User: What surface does this 89-residue minibinder cover on its target, a cupin type-2 domain-containing protein?

Target: MTQSFWFFGSYLTILADRTTTGGQYDLIEGYFPPGSQTPPHRHTRYLEQLYVLEGEFTIWAGENKLVLSTGESFLIPVGTPHVVATIGDRPARGLIIATPSAFARLIAAVGTQDKTETPDMALFDRVSAEIGDEILGSSGTLPSAATKT

Starting binder: DVSFEEFMRMSPEEKREELRRRLRRGFIEYVVREGIMTREEAEEVFDKVFEELTPKEYELLMILFVMYFGQDLIPVVKAFLQVARRKAQ

Backbone model:
């Protein structure tokens, strides 16, 4: 059974989470409009694999900056500072695998049914902490390796 | 307008001023269009509230601003309006 949410301007569908995977992983499909990006952040308790269904993602992760195109994938290891963005004027679609399960809980907690609703940022802060997500400099510095490329 | 990469390389003070600039424009436009305030009221409210942001309020607004940087900022404007309403109580 699937649920879909607007999550900071992206549209995410939870295809599998802890209730169906025994906590082993989340599987999420995402639509990311042009100009979508994360703050610099890291996941201290799970890894993230991104697989591109359509379009392109730009990723700054650790010491790498790379562009993933349709059919390509990249694994972001546990604890790795990163930014994921859609640069340019085209949207992108991708699959996100989080393992062990964690990220789907944040989506379900703060996700909205209306694109224009303001996310509950206090709830975002609390649930992020519960799943071990860290925002690295809310002032928004790219991971240090990205600034060298 | 600066790119996302350019913004992310700014100093903390430069980032604060860029947030102020873009949010001020968006806030005034939104609240006037929606009939919530006159332009003059919106300018005064924005300037006062922005200077009175607590460190936590600023942090959460900046996170939200970064996430919506290349998109419509209405969700960020609405978050700021919520802060403004709380401070008026």
């Amino acid at each position: 059974m699937t649920q879909s949410f607007w999550f900071f301007g992206s549209y995410l569908t939870i295809l599998a989470d802890r209730t169906t995977t025994g906590g082993q992983y989340d599987l999420i499909e995402g639509y990311f409009p042009p100009g979508s990006q994360t703050p610099p952040h890291r996941h201290t308790r799970y890894l993230e694999q991104l697989y591109v269904l359509e379009g392109e993602f730009t990723i700054w992760a650790g010491e790498n900056k790379l562009v993933l195109s349709t059919g390509e994938s990249f694994l972001i290891p546990v604890g790795t500072p990163h930014v994921v963005a859609t640069i340019g004027d085209r949207p992108a679609r991708g699959l996100i695998i989080a393992t062990p399960s964690a990220f789907a809980r944040l989506i379900a907690a703060v996700g909205t049914q209306d694109k224009t609703e303001t996310p509950d940022m206090a709830l975002f802060d609390r649930v992020s902490a519960e799943i071990g997500d860290e925002i690295l400099g809310s002032s928004g510095t790219l991971p240090s390796a990205a600034t060298k490329t | 307008d600066v790119s996302f990469e350019e913004f992310m390389r700014m100093s903390p003070e430069e980032k604060r001023e860029e947030l102020r600039r873009r949010l001020r424009r968006g806030f005034i436009e939104y609240v006037v269009r929606e009939g919530i305030m006159t332009r003059e009221e919106a300018e005064e409210v924005f300037d006062k509230v922005f200077e009175e942001l607590t460190p936590k309020e600023y942090e959460l607004l900046m996170i939200l601003f970064v996430m919506y940087f290349g998109q419509d900022l209405i969700p960020v404007v609405k978050a700021f309006l919520q802060v403004a309403r709380r401070k008026a109580q």

Advisor: It lies mostly across target loops, around Phe8, Gln37 to Pro40, Thr118 and Ser139, and reaches nearby strands and the helix bearing Met121, Phe124 and Asp125. All structures and binding outcomes here are computed rather than measured.

User: What would you expect from Y68F in the binder?

Advisor: Weaker predicted binding. Binder Tyr68 rests against target Phe8 and hydrogen-bonds to the Gly9 backbone. Phenylalanine keeps the Phe8 contact and adds target Pro119 but loses the bond, suggesting that the hydroxyl matters.

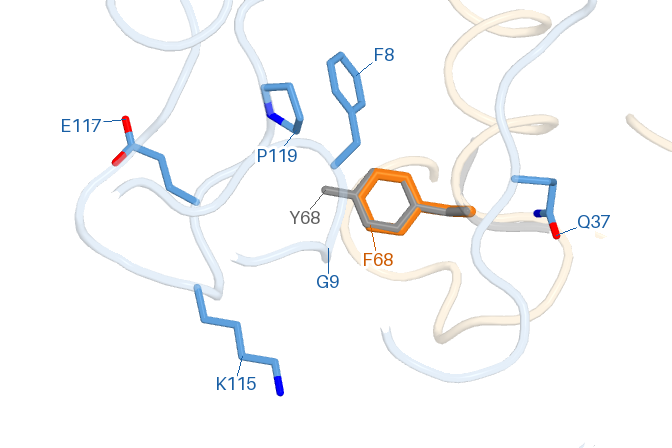
Y68F near target Phe8, Gly9 and Pro119, with the old side chain gray, the new one orange and target residues blue. These views use one predicted model apiece and draw its polar contacts as dashes; the text follows the consensus of the predictions, so the two can differ.

User: Does Q71A improve binding?

Advisor: No, a large regression is predicted. Gln71, in a binder loop, hydrogen-bonds to the backbone of target Phe8, whereas alanine only grazes Gly9. Other contacts go too, including binder Lys56's salt bridge to target Asp125, so the glutamine may steady the wider interface.

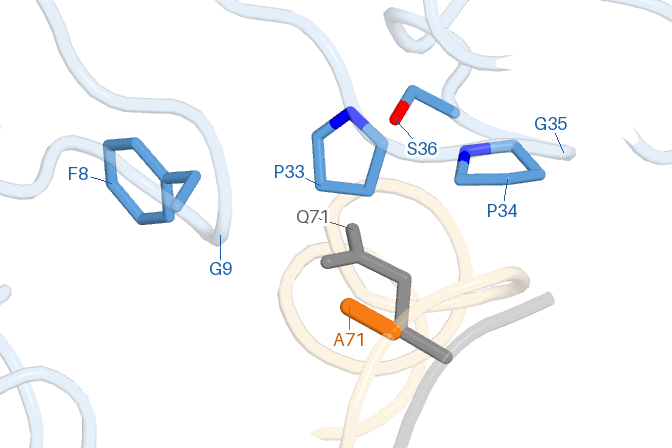
Q71A beside target Phe8 and Gly9.

User: Does F4S+M67T+Q71H cost us anything?

Advisor: Yes, a great deal of predicted binding. Binder Phe4 originally covers target Gln37 and Val83, Met67 meets target Phe8, Pro39 and Phe124, and Gln71 supplies its hydrogen bond. The variant cannot be placed reliably on the target, and no single mutation can be blamed.

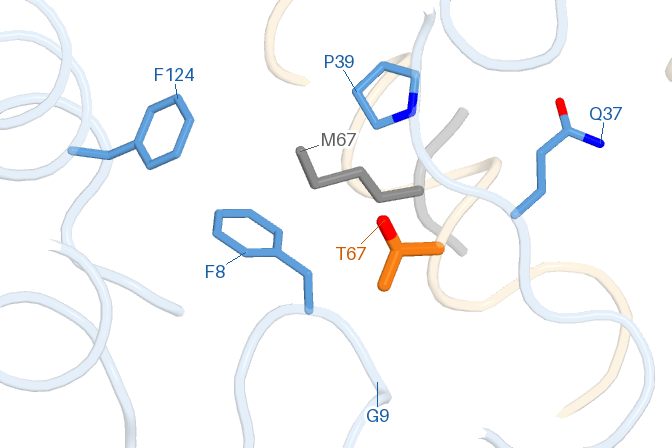
M67T among target Phe8, Gln37, Pro39 and Phe124.

User: Quick check on M8Y: gain, loss, or wash?

Advisor: A predicted loss. Met8, in the binder's first helix, lies against target Pro40, Gly140 and Leu142. Tyrosine gives up Gly140 and bonds to the target's Thr38 backbone, while binder Met67 loses its backbone bond to target Gln37. The rigid ring may fit less well than a flexible chain.

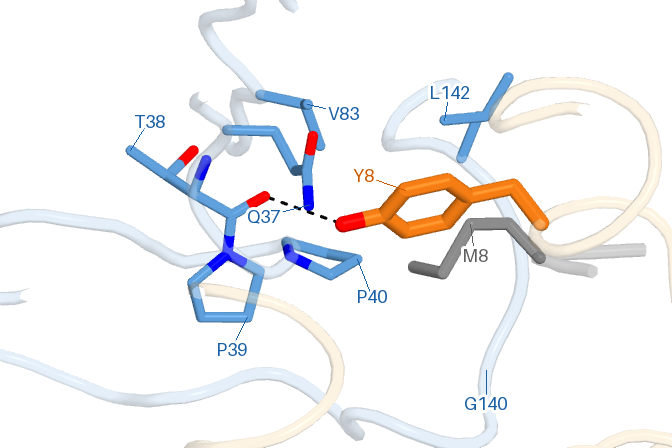
M8Y near target Thr38, Pro40, Gly140 and Leu142.

User: How does F7K affect the bound state?

Advisor: It is strongly destabilised in the prediction. Binder Phe7 has no consistent target contact, and the lysine variant has no reliable placement, so contacts cannot explain this. Perhaps the ring supports the binder's own fold.

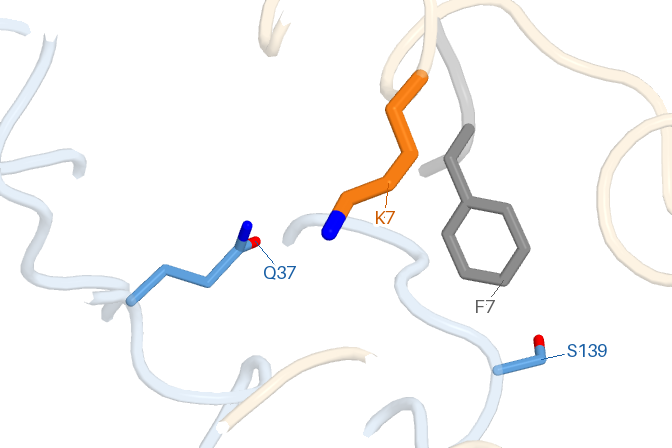
F7K with target Gln37 and Ser139.

User: What should I expect from M67F?

Advisor: Expect stronger binding. In the binder's fourth helix, phenylalanine retains methionine's contacts with target Phe8, Pro39 and Phe124 and the backbone bond to Gln37, then adds Thr38. The ring probably fills this largely nonpolar site better. This variant replaces the starting design as the current lead.

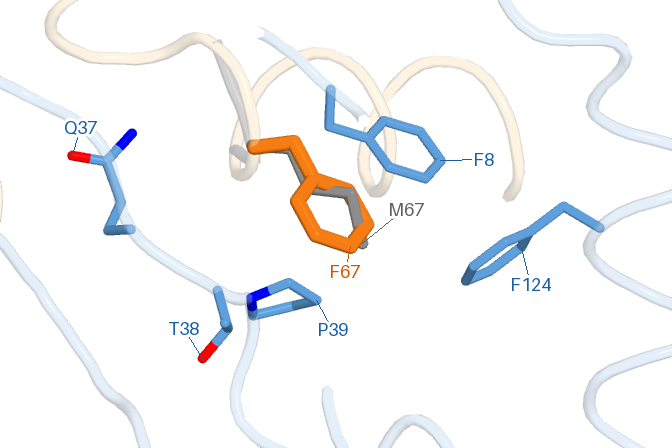
M67F among target Phe8, Thr38, Pro39 and Phe124.

User: Is adding Y68K an improvement?

Advisor: No, predicted binding falls sharply. Lysine loses tyrosine's packing and hydrogen bond at target Phe8 and Gly9, only brushing them. The binder shifts, its Phe67 leaves target Phe124, and its Gln71 bond breaks. A flexible, charged chain seems a poor substitute for the ring and hydroxyl.

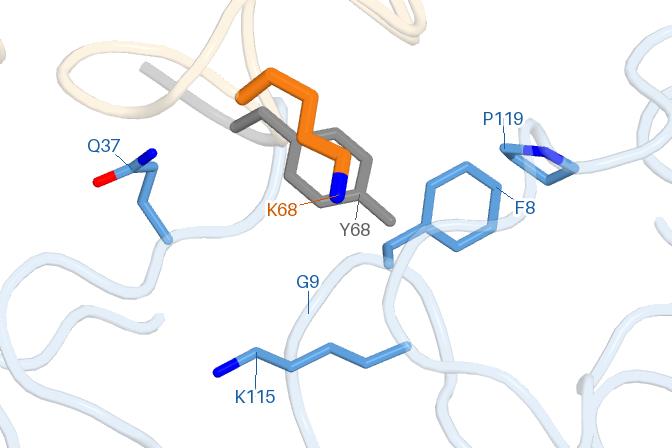
Y68K near target Phe8, Gly9 and Gln37.

User: Does A79G cost any binding?

Advisor: No, it gains predicted binding. Ala79, in the binder's fifth helix, hardly reaches target Thr118, but glycine forms a backbone hydrogen bond to it. Removing the methyl group may permit a closer approach. The current lead now carries M67F+A79G.

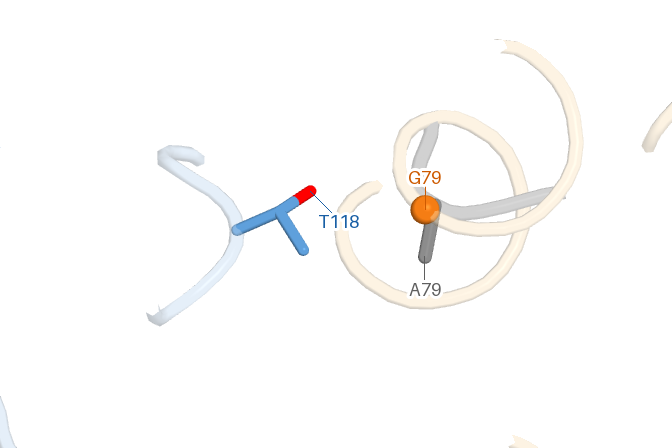
A79G beside target Thr118.

User: Gain, loss, or wash for K78M?

Advisor: A loss, as modelled. Binder Lys78 hydrogen-bonds to the backbone of target Thr116, which methionine's side chain cannot replicate, and it merely skims Thr118. The neighbouring binder Gly79 also loses its bond, so lysine may hold this helix against the target loop.

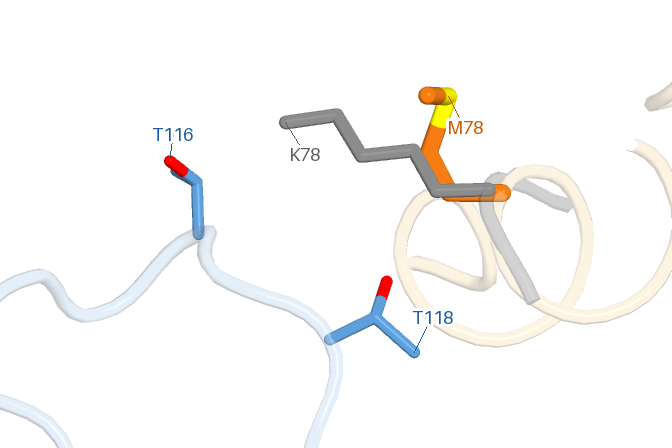
K78M near target Thr116 and Thr118.

User: How would you characterise the impact of E59R+L60D+I63L on the bound state?

Advisor: It is predicted to be stabilised. In the binder's fourth helix, Glu59 sits near the like-charged target Asp125, and arginine turns that into a salt bridge. Binder Leu63 keeps isoleucine's contacts with target Met121 and Ile135 and adds Pro39. Binder Asp60 still touches target Met121, as leucine does, but brings a negative charge near Asp125. The salt bridge plausibly helps, though no mutation is isolated. All three join the current lead.

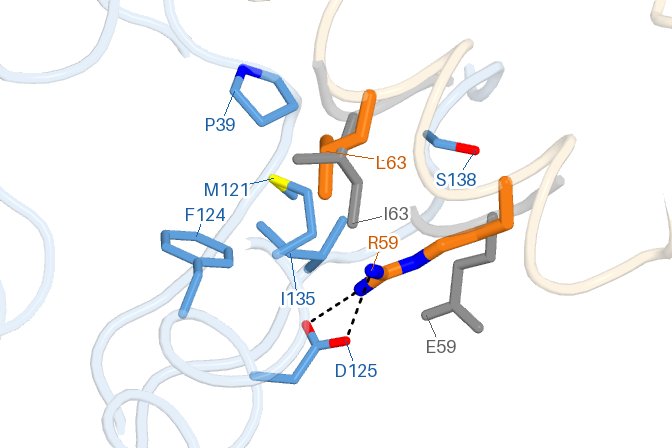
I63L and E59R with target Pro39, Met121, Asp125 and Ile135.

User: What would you expect if K78R were applied?

Advisor: Expect roughly unchanged binding. Binder Lys78 now touches and hydrogen-bonds to target Thr116. Arginine does likewise, adding a bond to that residue's backbone and a salt bridge to target Asp114. The extra contacts bring no evident benefit, so lysine stays.

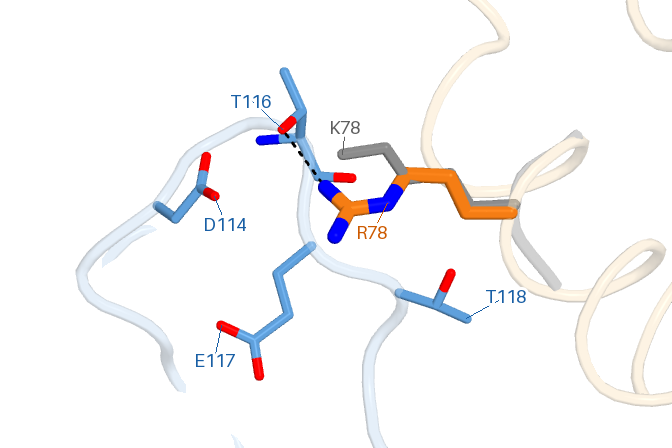
K78R near target Asp114 and Thr116.

User: Does K15R represent an improvement?

Advisor: No, predicted binding is neither better nor worse. Lys15, in the binder's second helix, contacts target Ser139 and bonds to its backbone, while arginine just brushes Gly140 and Thr141. That bond appears dispensable, but the current lead is unchanged.

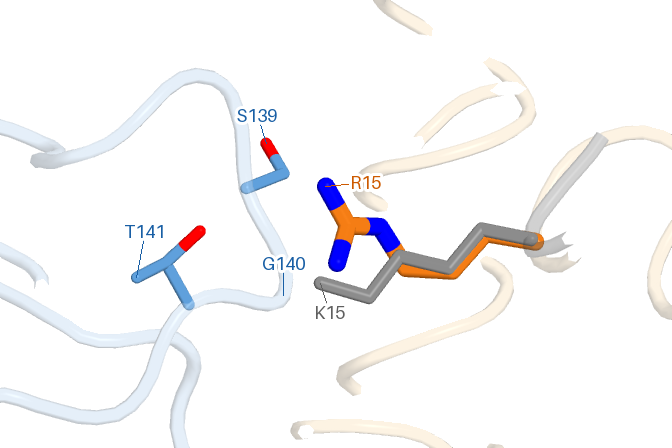
K15R beside target Ser139, Gly140 and Thr141.

User: Is there a cost to P75A?

Advisor: No, computed binding holds. Alanine loses binder Pro75's packing against target Thr116 but keeps the backbone bond to Thr118, which apparently needs no proline ring. With nothing gained, proline stays.

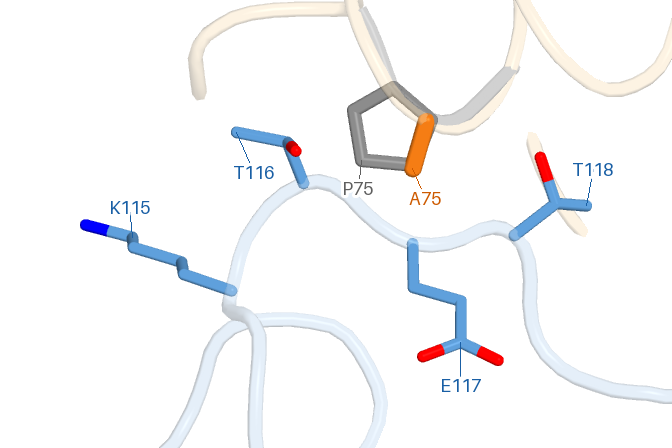
P75A near target Thr116 and Thr118.

User: Quick check on K56H+D60L+Q82I: gain, loss, or wash?

Advisor: A predicted loss. Binder His56 lacks lysine's salt bridge to target Asp125, and binder Ile82 loses glutamine's faint contact with target Thr118. Binder Leu60 stays against target Met121 and removes a charge repulsion. The missing bridge may outweigh that relief, but the effects cannot be separated.

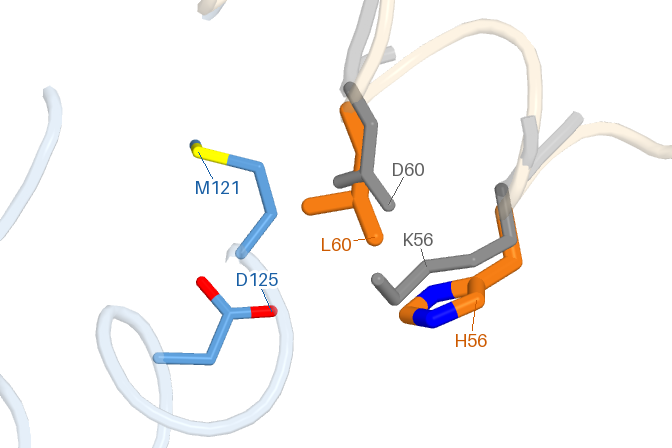
D60L and K56H with target Met121 and Asp125.

User: What does R59M+M62V+Y68F do to the bound state?

Advisor: It is predicted to be destabilised. The binder loses Arg59's salt bridge to target Asp125, Met62's packing against target Ser139, and Tyr68's bond to target Gly9. Its Met59 and Val62 scarcely reach target Ser138. Y68F is unfavourable alone in the starting design, so it probably contributes.

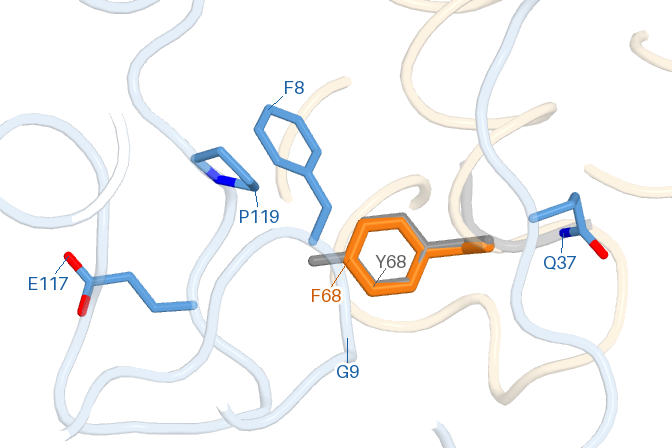
Y68F beside target Phe8, Gly9 and Pro119.

User: What would you expect of K15F+D60A+F69L?

Advisor: Expect much weaker binding. Binder Phe15 trades lysine's bond with target Ser139 for packing against Ser138. Binder Ala60 still meets target Met121, and binder Leu69 touches target Gln37 more fully than phenylalanine does. The binder's first helix also changes partners, losing contacts with target Val83 and Pro40 while gaining others. These changes do not clearly explain so large a drop.

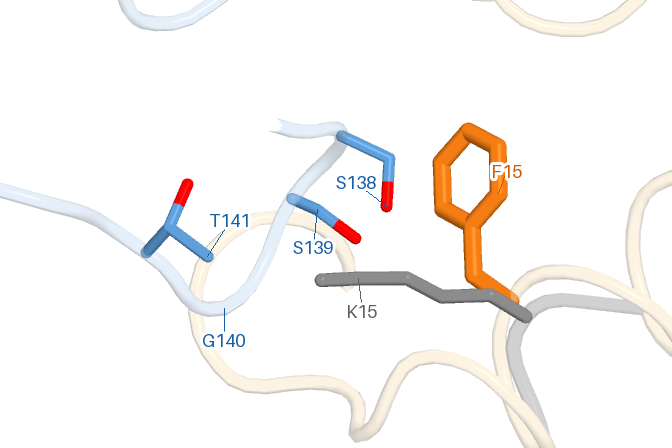
K15F near target Ser138 and Ser139.

User: Which design ranks best overall?

Advisor: The current lead, M67F+A79G+E59R+L60D+I63L. It has a confidently modelled interface and far better predicted binding than the starting design.

Its sequence: DVSFEEFMRMSPEEKREELRRRLRRGFIEYVVREGIMTREEAEEVFDKVFEELTPKEYRDLMLLFVFYFGQDLIPVVKGFLQVARRKAQ

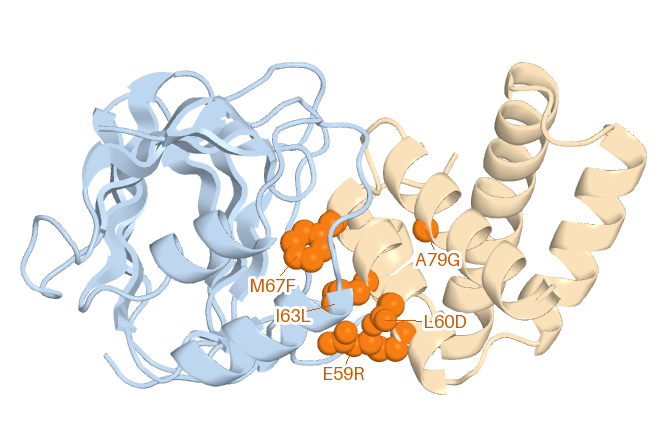
The whole final complex, with the target pale blue, the binder pale orange and side chains that differ from the start as orange spheres.

User: What does this target want from a binder?

Advisor: The predictions favour a nonpolar centre, with binder Leu63, Leu64, Val66 and an aromatic Phe67 covering target Phe8, Pro39, Met121 and Phe124. Beside it, binder Tyr68 and Gln71 supply side-chain hydrogen bonds to the target backbone at Gly9 and Phe8.

At the edges, they favour a hydrogen-bonding lysine or arginine at binder position 78 and glycine at 79, facing target Thr116 and Thr118. Positive residues at binder positions 56 and 59 appear to suit target Asp125, although that evidence comes only from combined mutations.

They disfavour stripping those polar contacts, putting tyrosine at binder position 8, or putting lysine in place of binder Phe7 or Tyr68. Binder positions 15 and 75 tolerate arginine and alanine respectively, and extra contacts alone do not guarantee better predicted binding.